The target is an aryl carrier domain-containing protein from Mycobacteriales.

Target sequence: MTASQPDSLTVERIRADIAAALDCSVGDLTRQVVLLDCGLDSMRLVMLVEDWRAAGFDVDFFRLSELSTLGEWEDELASLQG

Starting antibody Fv, numbered sequentially along each chain (H: marks heavy-chain residues and L: light-chain residues, while target residues have no prefix): VH: QVQLQQSGPGLVKPSGTLSLTCAVSGAPLGSAYLYSWVRQSPGRGLEWIGGILAGGLAYYSPSLKSRVTMSVDQPKNQFSLHLTSVTAADTAVYYCARQGSSSAYWGQGTLVTVSS VL: DIQLTQSPSSLSVSVGDRVTITCRASQAIYKRLAWYQQKPGKAPKLLLYAADNLQSGVPSRFSGSGSGTDFTLTISSLQPEDFATYYCQHVDTISFFGGGTKVEIK

Computed backbone of the complex, before any changes:
């Protein structure tokens, strides 16, 4: 039995979660990648937001949906971890 | 510049279906927005009815969910509201809107009266 | 469901007064709150988004504050054109409005 630990949303975790949601290799993800070009759609975006919210991060669906690149997403998600 | 133009009948019989359409001009339906319907009746303020994403995924107010459906017609750049089993309590001005994180555009409003 | 409670429901004020309107959410919504102004016969107009960001074209006498559950809209010096009803809105994929605050000018 282990006590629950606070999660963090590291770049490594962000990229792993996105790779799984988009069915792509994490090795293909760089800050310059345009997520729509890698298969992001509204359903996958909602699923990611719900998963990250369930993990305790206050992710804003509309804010992420305005951003294009993985780098922009990483910067936005980092700002939530203060 | 984005504009929203509403259309649909302003009179509906009780137990009938209220149907409204919102035509978007100035931009195609975008993935970063929720295309919403809001109503306002006497004795009440603004009431959010629901919203739909350009891809067709819809969210409805819990209080209206059993009677409401929404749809998107991307080729026509339009989205629509259907509210079934209407009563006099559904008499209101109905607005469509495009909502983003930092913007909102509204239709002109349509008074829909439910009367026999 | 998230409920938004606005207060006061109405107020009568003079030109130049500082006006404060509050909106309280039934659970934390962080900064996912917008403020709207509505004049009779018109669609609502977005004033502020994300709790405290002023929409383009909105006078700087309007400001917002808050995070979590308690939010305020402030008009620093009321002008005659500010007679209107003001609404807060929780902005998410499912959304809700507050009950509104009618601001009347004496």
């Amino acid at each position: 039995m282990t006590a629950s630990q606070p999660d963090s949303l590291t770049v490594e975790r962000i990229r792993a979660d996105i790779a799984a949601a988009l069915d792509c290799s994490v090795g293909d993800l760089t800050r310059q990648v345009v997520l729509l070009d890698c298969g992001l759609d509204s359903m996958r975006l909602v699923m990611l937001v719900e998963d990250w919210r369930a993990a305790g991060f206050d992710v804003d669906f509309f804010r992420l949906s305005e951003l294009s690149t993985l780098g922009e997403w990483e910067d936005e998600l980092a700002s939530l971890q203060g | 510049q984005v504009q929203l133009q509403q259309s649909g009948p302003g009179l509906v019989k009780p137990s009938g279906t209220l149907s409204l359409t919102c035509a978007v001009s100035g931009a195609p339906l975008g993935s970063a927005y929720l295309y919403s319907w809001v109503r306002q009746s006497p004795g009440r303020g603004l009431e959010w009815i629901g919203g739909i994403l350009a891809g067709g995924l819809a969210y409805y107010s819990p209080s209206l969910k059993s009677r409401v459906t929404m749809s998107v017609d991307q080729p026509k750049n339009q989205f629509s509201l259907h509210l079934t089993s209407v009563t006099a309590a559904d008499t209101a001005v109905y607005y469509c809107a495009r909502q983003g994180s930092s913007s909102a555009y509204w239709g002109q409003g349509t008074l829909v009266t439910v009367s026999s | 469901d998230i409920q938004l409670t606005q207060s006061p429901s109405s107020l009568s004020v003079s030109v130049g007064d500082r006006v404060t309107i509050t909106c309280r959410a039934s659970q934390a919504i962080y900064k996912r709150l917008a403020w709207y102004q509505q004049k009779p016969g018109k669609a609502p107009k977005l004033l502020l988004y994300a709790a405290d960001n002023l929409q383009s074209g909105v006078p700087s006498r309007f400001s917002g504050s808050g995070s979590g559950t308690d939010f305020t809209l402030t008009i620093s010096s009321l002008q005659p054109e500010d007679f209107a009803t003001y609404y807060c809105q929780h902005v998410d994929t499912i959304s809700f409005f507050g009950g509104g605050t009618k601001v009347e000018i004496k």

Every structure and outcome here is a computed prediction, with no binding measurements behind it.

## Mutant 1: H:L57F

H:L57, in CDR-H2, only grazes V46 on a target helix. The predicted outcome of H:L57F for target engagement is essentially no change.

The phenylalanine rests against M43, while H:A32 gains a backbone hydrogen bond to S65 and H:Q99 reaches F62. An aromatic ring is a reasonable partner for methionine, but the added contacts bring no clear benefit. The starting design stays.

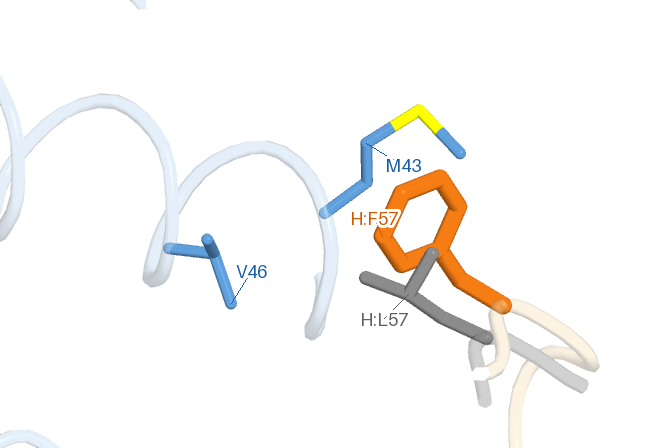
H:L57F near target M43 and V46, with the old side chain in gray, the new one in orange and target residues in blue. Throughout, dashed lines are the polar contacts of just the one model drawn; some don't hold up in repeat predictions, and the text doesn't count them.

## Mutant 2: H:Y59Q/L:Y30L

H:Y59 in CDR-H2 brushes V46, and L:Y30 in CDR-L1 lies against D58 in a target loop. The predicted affinity of this mutant trails that of the starting design.

The complex cannot be modelled with confidence, so the new contacts are unknown. Losing the broad surface of either tyrosine could be responsible. Neither mutation is kept.

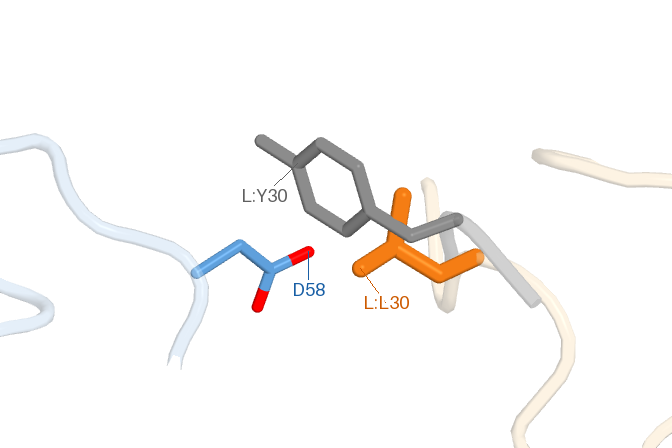
L:Y30L beside target D58.

## Mutant 3: L:Y30K/L:R32L

Both CDR-L1 residues meet D58: L:Y30 leans on it, and L:R32 forms a salt bridge with it despite sitting near the positively charged R53. In silico, the pair looks like a major downgrade.

Again, no reliable pose emerges. Leucine cannot form the salt bridge, and a lysine two positions away apparently does not make up for it, though the lost tyrosine may also matter. The starting design stands.

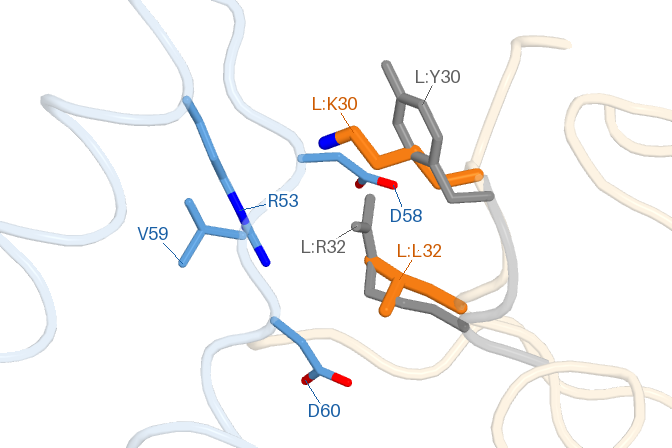
L:Y30K/L:R32L with target R53, D58, V59 and D60.

## Mutant 4: H:S31I/L:T93W

H:S31 in CDR-H1 makes only glancing contact with S65, while L:T93 in CDR-L3 sits against F61. For engagement of the target, the computed result is an improvement.

The isoleucine reaches L36 and D41. The tryptophan keeps F61 and spreads across V46, V49, E50 and R53. Its large, flat ring suits a helical surface made of valines and the carbon-rich stems of charged side chains. Either mutation could contribute, and both enter the best design so far.

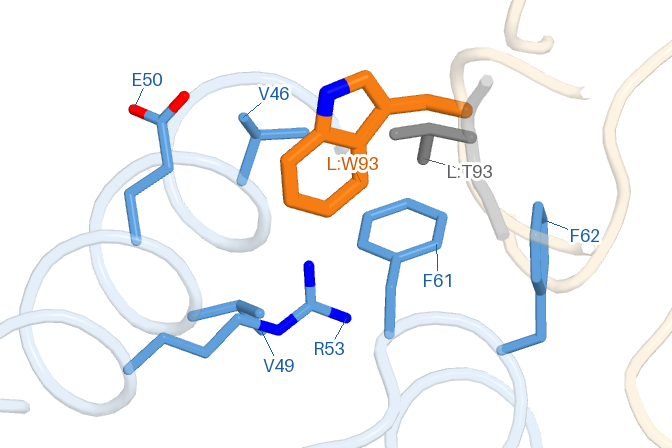
L:T93W among target V46, V49, E50, R53, F61 and F62.

## Mutant 5: H:Y59V/L:Y30H

H:Y59 skims V46, and L:Y30 rests on D58. With both replaced, modelled affinity falls below that of the best design so far.

The valine finds no lasting contact. The histidine stays against D58 and adds a hydrogen bond, which is not enough to rescue the pair. Polar groups already bond well with water, so a new hydrogen bond need not be a net gain. It remains unclear which tyrosine matters more, and both are retained.

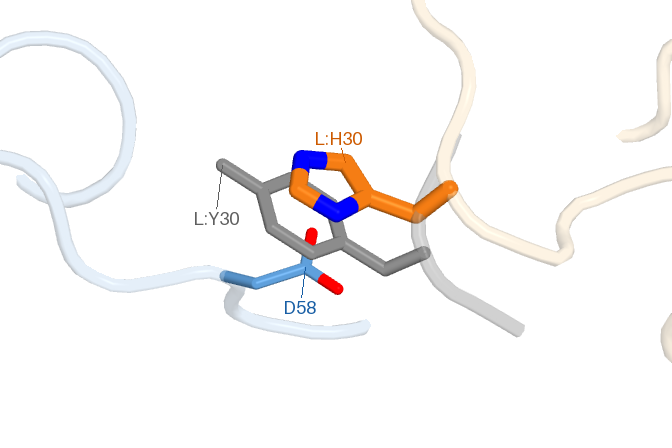
L:Y30H next to target D58.

## Mutant 6: H:L34I/L:R32T

H:L34 in CDR-H1 contacts F62. L:R32 now lies against R53 and D60 as well as pairing with D58. Checked computationally, this mutant looks like a step down.

The isoleucine still meets F62, but the threonine keeps only D60. The lost salt bridge is the likelier cause, although isoleucine's different branching could play a part. Both mutations are dropped.

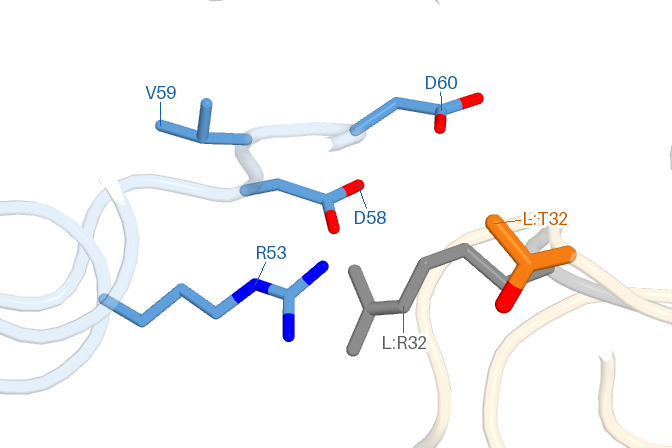
L:R32T with target R53, D58, V59 and D60.

## Mutant 7: H:I31G

H:I31, introduced in mutant 4, touches L36 and D41. The predicted effect of H:I31G is better engagement of the target.

The glycine hardly reaches S65 and E66, and the antibody shifts its pose. H:L53 moves from S42 to S65, and H:L57 picks up L36 and D41, while H:A32 loses S65 and H:L34 loses F62. These trades do not clearly explain the gain, though a more flexible loop may help in this background. H:G31 is carried forward.

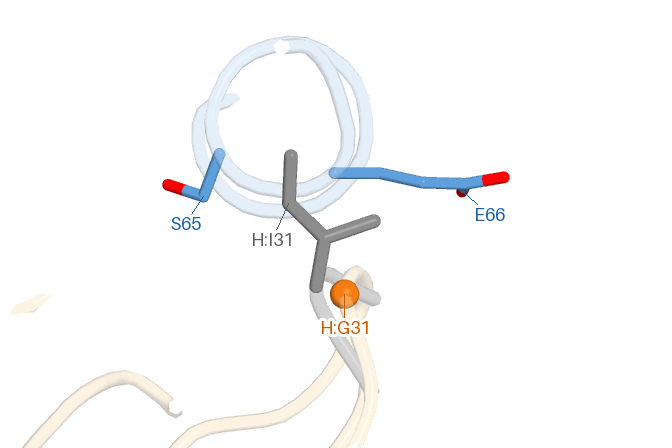
H:I31G near target S65 and E66, with the old binder laid onto the new pose.

## Mutant 8: H:G55D/H:S101K

H:G55 in CDR-H2 is just within reach of L36, and H:S101 in CDR-H3 lightly touches D60 and F62. The affinity predicted for this mutant exceeds that of the best design so far.

The aspartate nestles against S42 and hydrogen-bonds to it, including to its backbone. S42 lies at the start of a helix, where free backbone NH groups typically welcome a carboxylate. The lysine reaches D60, bringing positive charge to an acidic loop. The contacts of H:A32, H:L34 and H:L53 that were lost in mutant 7 return, and those gained there disappear. Both mutations are kept, with their separate contributions unknown.

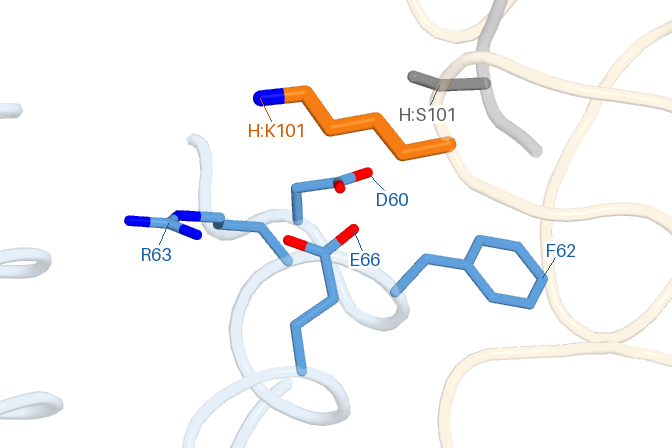
H:S101K with target D60, F62, R63 and E66.

## Mutant 9: H:Y33I/H:D55S

H:Y33 in CDR-H1 has marginal contact with F62, and H:D55 holds the hydrogen bonds to S42. In the model, replacing them looks like a severe downgrade.

The isoleucine is just as peripheral to F62, while the serine lets go of S42 and merely brushes L36. H:L53 and H:L57 also lose S42, and H:L34 loses F62. This suggests that the aspartate anchors CDR-H2, although H:Y33 might support the loops too. Neither change is adopted.

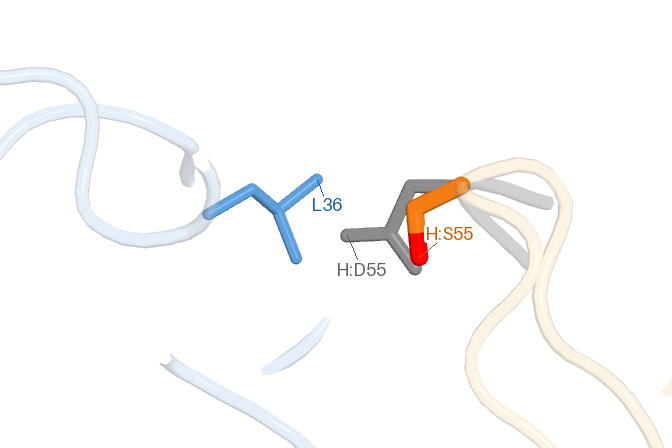
H:D55S near target L36, with the old binder laid onto the new pose.

## Mutant 10: L:W93L

L:W93 covers V46, V49, E50, R53 and F61. The predicted outcome of L:W93L for target engagement is a large loss.

Leucine keeps only V46 and F61. Across the interface, H:D55 loses its bond to the S42 backbone and H:L57 leaves S42 and M43, while H:K101 gains F62, R63 and E66. This single mutation shows that being hydrophobic is not enough here. The breadth of the tryptophan probably both covers the patch and steadies the whole pose, and it stays.

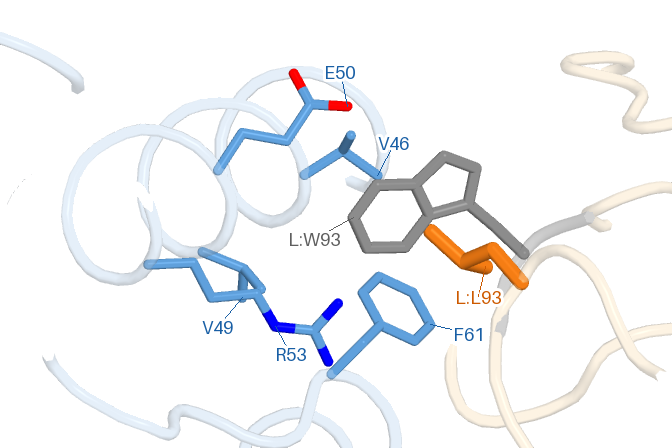
L:W93L with target V46, V49, E50, R53 and F61.

## Mutant 11: H:A32M/L:R32Q

H:A32 in CDR-H1 fits against S65 and E66, while L:R32 lies along R53 and pairs with D58. This mutant's computed affinity falls far short of the best design so far.

The methionine extends to D41, S42, L45 and S65, but the glutamine has no salt bridge and only skims R53, D60 and F61. H:K101 trades D60 for F62 and R63. The missing charge may outweigh the added contacts, or methionine may be too bulky for this spot. Both mutations are discarded.

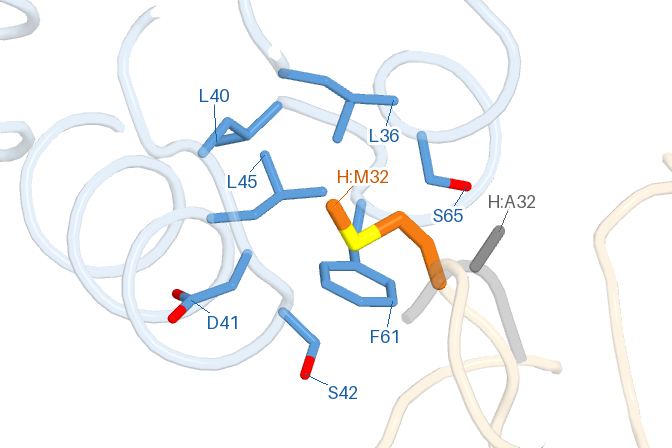
H:A32M with target L36, L40, D41, S42, L45, F61 and S65, the old binder laid onto the new pose.

## Mutant 12: H:G31I/H:A54F

H:G31 now makes a backbone hydrogen bond to S65, and H:A54 in CDR-H2 has no consistent target contact. Evaluated in silico, the pair looks like an upgrade.

The isoleucine settles against L36, L40, D41 and L45, a largely hydrophobic patch, while the phenylalanine only grazes L36 and S42. H:K101 gains F62 and R63, and H:D55 comes close to the similarly charged D41.

Removing this same isoleucine helped in mutant 7, when it reached only L36 and D41. Its value may therefore depend on the surroundings, which now include H:F54, H:D55 and H:K101, or the phenylalanine may supply the gain. Both mutations join the best design so far.

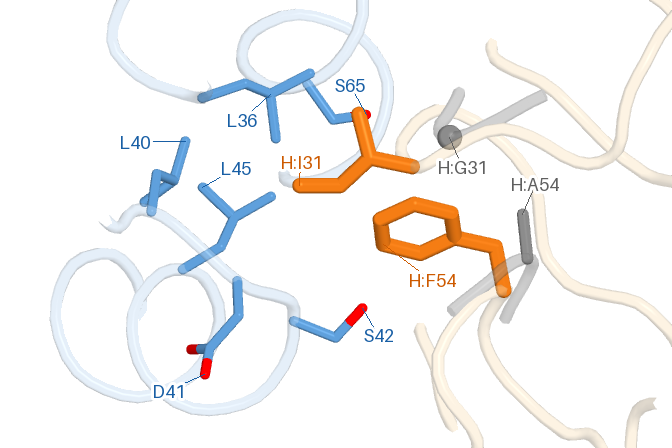
H:G31I/H:A54F with target L36, L40, D41, S42, L45 and S65.

## Mutant 13: H:D55L/H:G100L

H:D55 hydrogen-bonds to S42 while sitting near the negative D41, and H:G100 in CDR-H3 just reaches F62. The modelled consequence for engagement is a steep loss.

Neither leucine holds a contact with the target. H:I31 also loses L45, and H:K101 loses F62 and R63. As in mutant 9, giving up the S42 bonds is a plausible cause, even with the charge repulsion relieved. Replacing the glycine could also disturb CDR-H3. Both mutations are set aside.

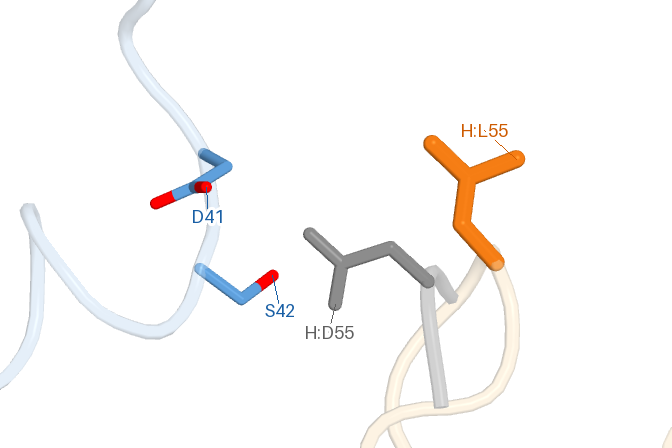
H:D55L near target D41 and S42.

## Mutant 14: L:R32Q/L:D92N

L:R32 lies against R53 and forms a salt bridge with D58, while L:D92 in CDR-L3 forms one with R53. The expected affinity of this mutant is lower than that of the best design so far.

The glutamine hydrogen-bonds to the V59 backbone, and the asparagine to R53. These neutral bonds appear to be weaker substitutes for the charge pairs, so the charged residues remain. Since L:R32Q also appears in mutant 11, the steeper drop there hints at a cost from H:A32M, though the backgrounds differ.

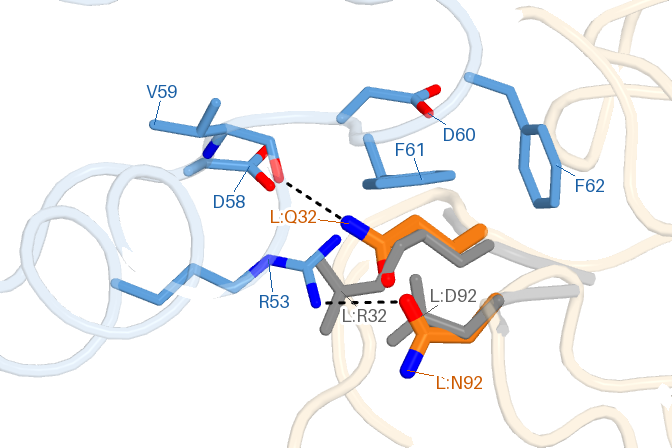
L:R32Q/L:D92N with target R53, D58, V59, D60, F61 and F62.

## Mutant 15: L:V91I

L:V91 in CDR-L3 sits against F62. In the prediction, L:V91I looks like a wash.

Isoleucine meets the same ring, and its extra carbon finds no new partner. The position seems to accept either branched side chain, and valine is retained.

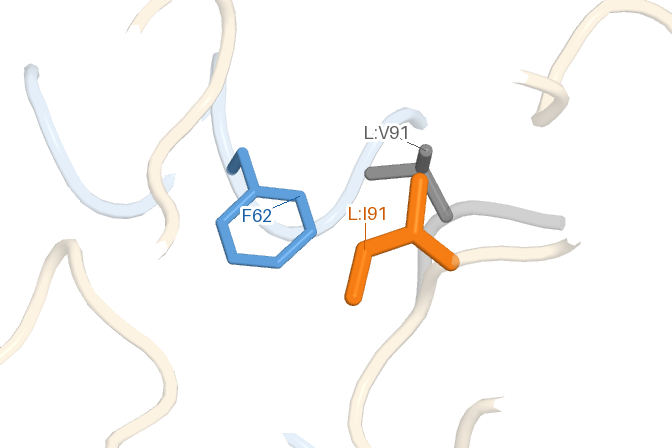
L:V91I beside target F62.

## What this target wants

The best design overall is mutant 12, which carries H:S31I/H:A54F/H:G55D/H:S101K/L:T93W. It is predicted to bind far better than the starting design, with a confidently modelled interface.

Final sequence: VH: QVQLQQSGPGLVKPSGTLSLTCAVSGAPLGIAYLYSWVRQSPGRGLEWIGGILFDGLAYYSPSLKSRVTMSVDQPKNQFSLHLTSVTAADTAVYYCARQGKSSAYWGQGTLVTVSS VL: DIQLTQSPSSLSVSVGDRVTITCRASQAIYKRLAWYQQKPGKAPKLLLYAADNLQSGVPSRFSGSGSGTDFTLTISSLQPEDFATYYCQHVDWISFFGGGTKVEIK

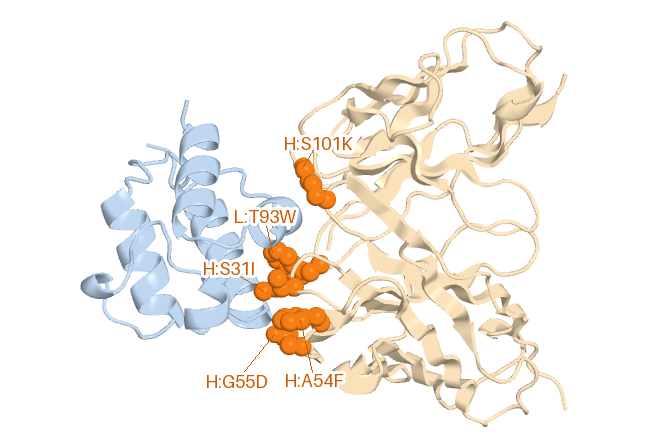
The whole final complex, with the target in pale blue, the binder in pale orange and side chains that differ from the start as orange spheres.

The predictions most clearly favor a broad aromatic side chain at L:93, where tryptophan spans V46, V49, E50, R53 and F61. Around it, they favor keeping modest hydrophobic residues: H:L34 and valine or isoleucine at L:91 against F62, H:L53 against F61, and leucine or phenylalanine at H:57 near M43. Isoleucine at H:31 suits the patch around L36, L40 and L45 in the final setting, though glycine does better in an earlier one.

The favored polar contacts are H:D55 hydrogen-bonding to S42, and salt bridges from L:R32 to D58, L:D92 to R53 and H:K101 to D60. These positions are only changed in pairs, so their individual weights are uncertain. Still, every mutant that replaces L:R32 or H:D55 is predicted to bind less well, even though each sits near a like charge.

The predictions argue against shrinking L:W93, neutralizing the charged anchors, or replacing L:Y30 and H:Y59 together. They also give little reason to add bulk at H:32 or H:100: extra contacts do not reliably compensate when an anchor is lost.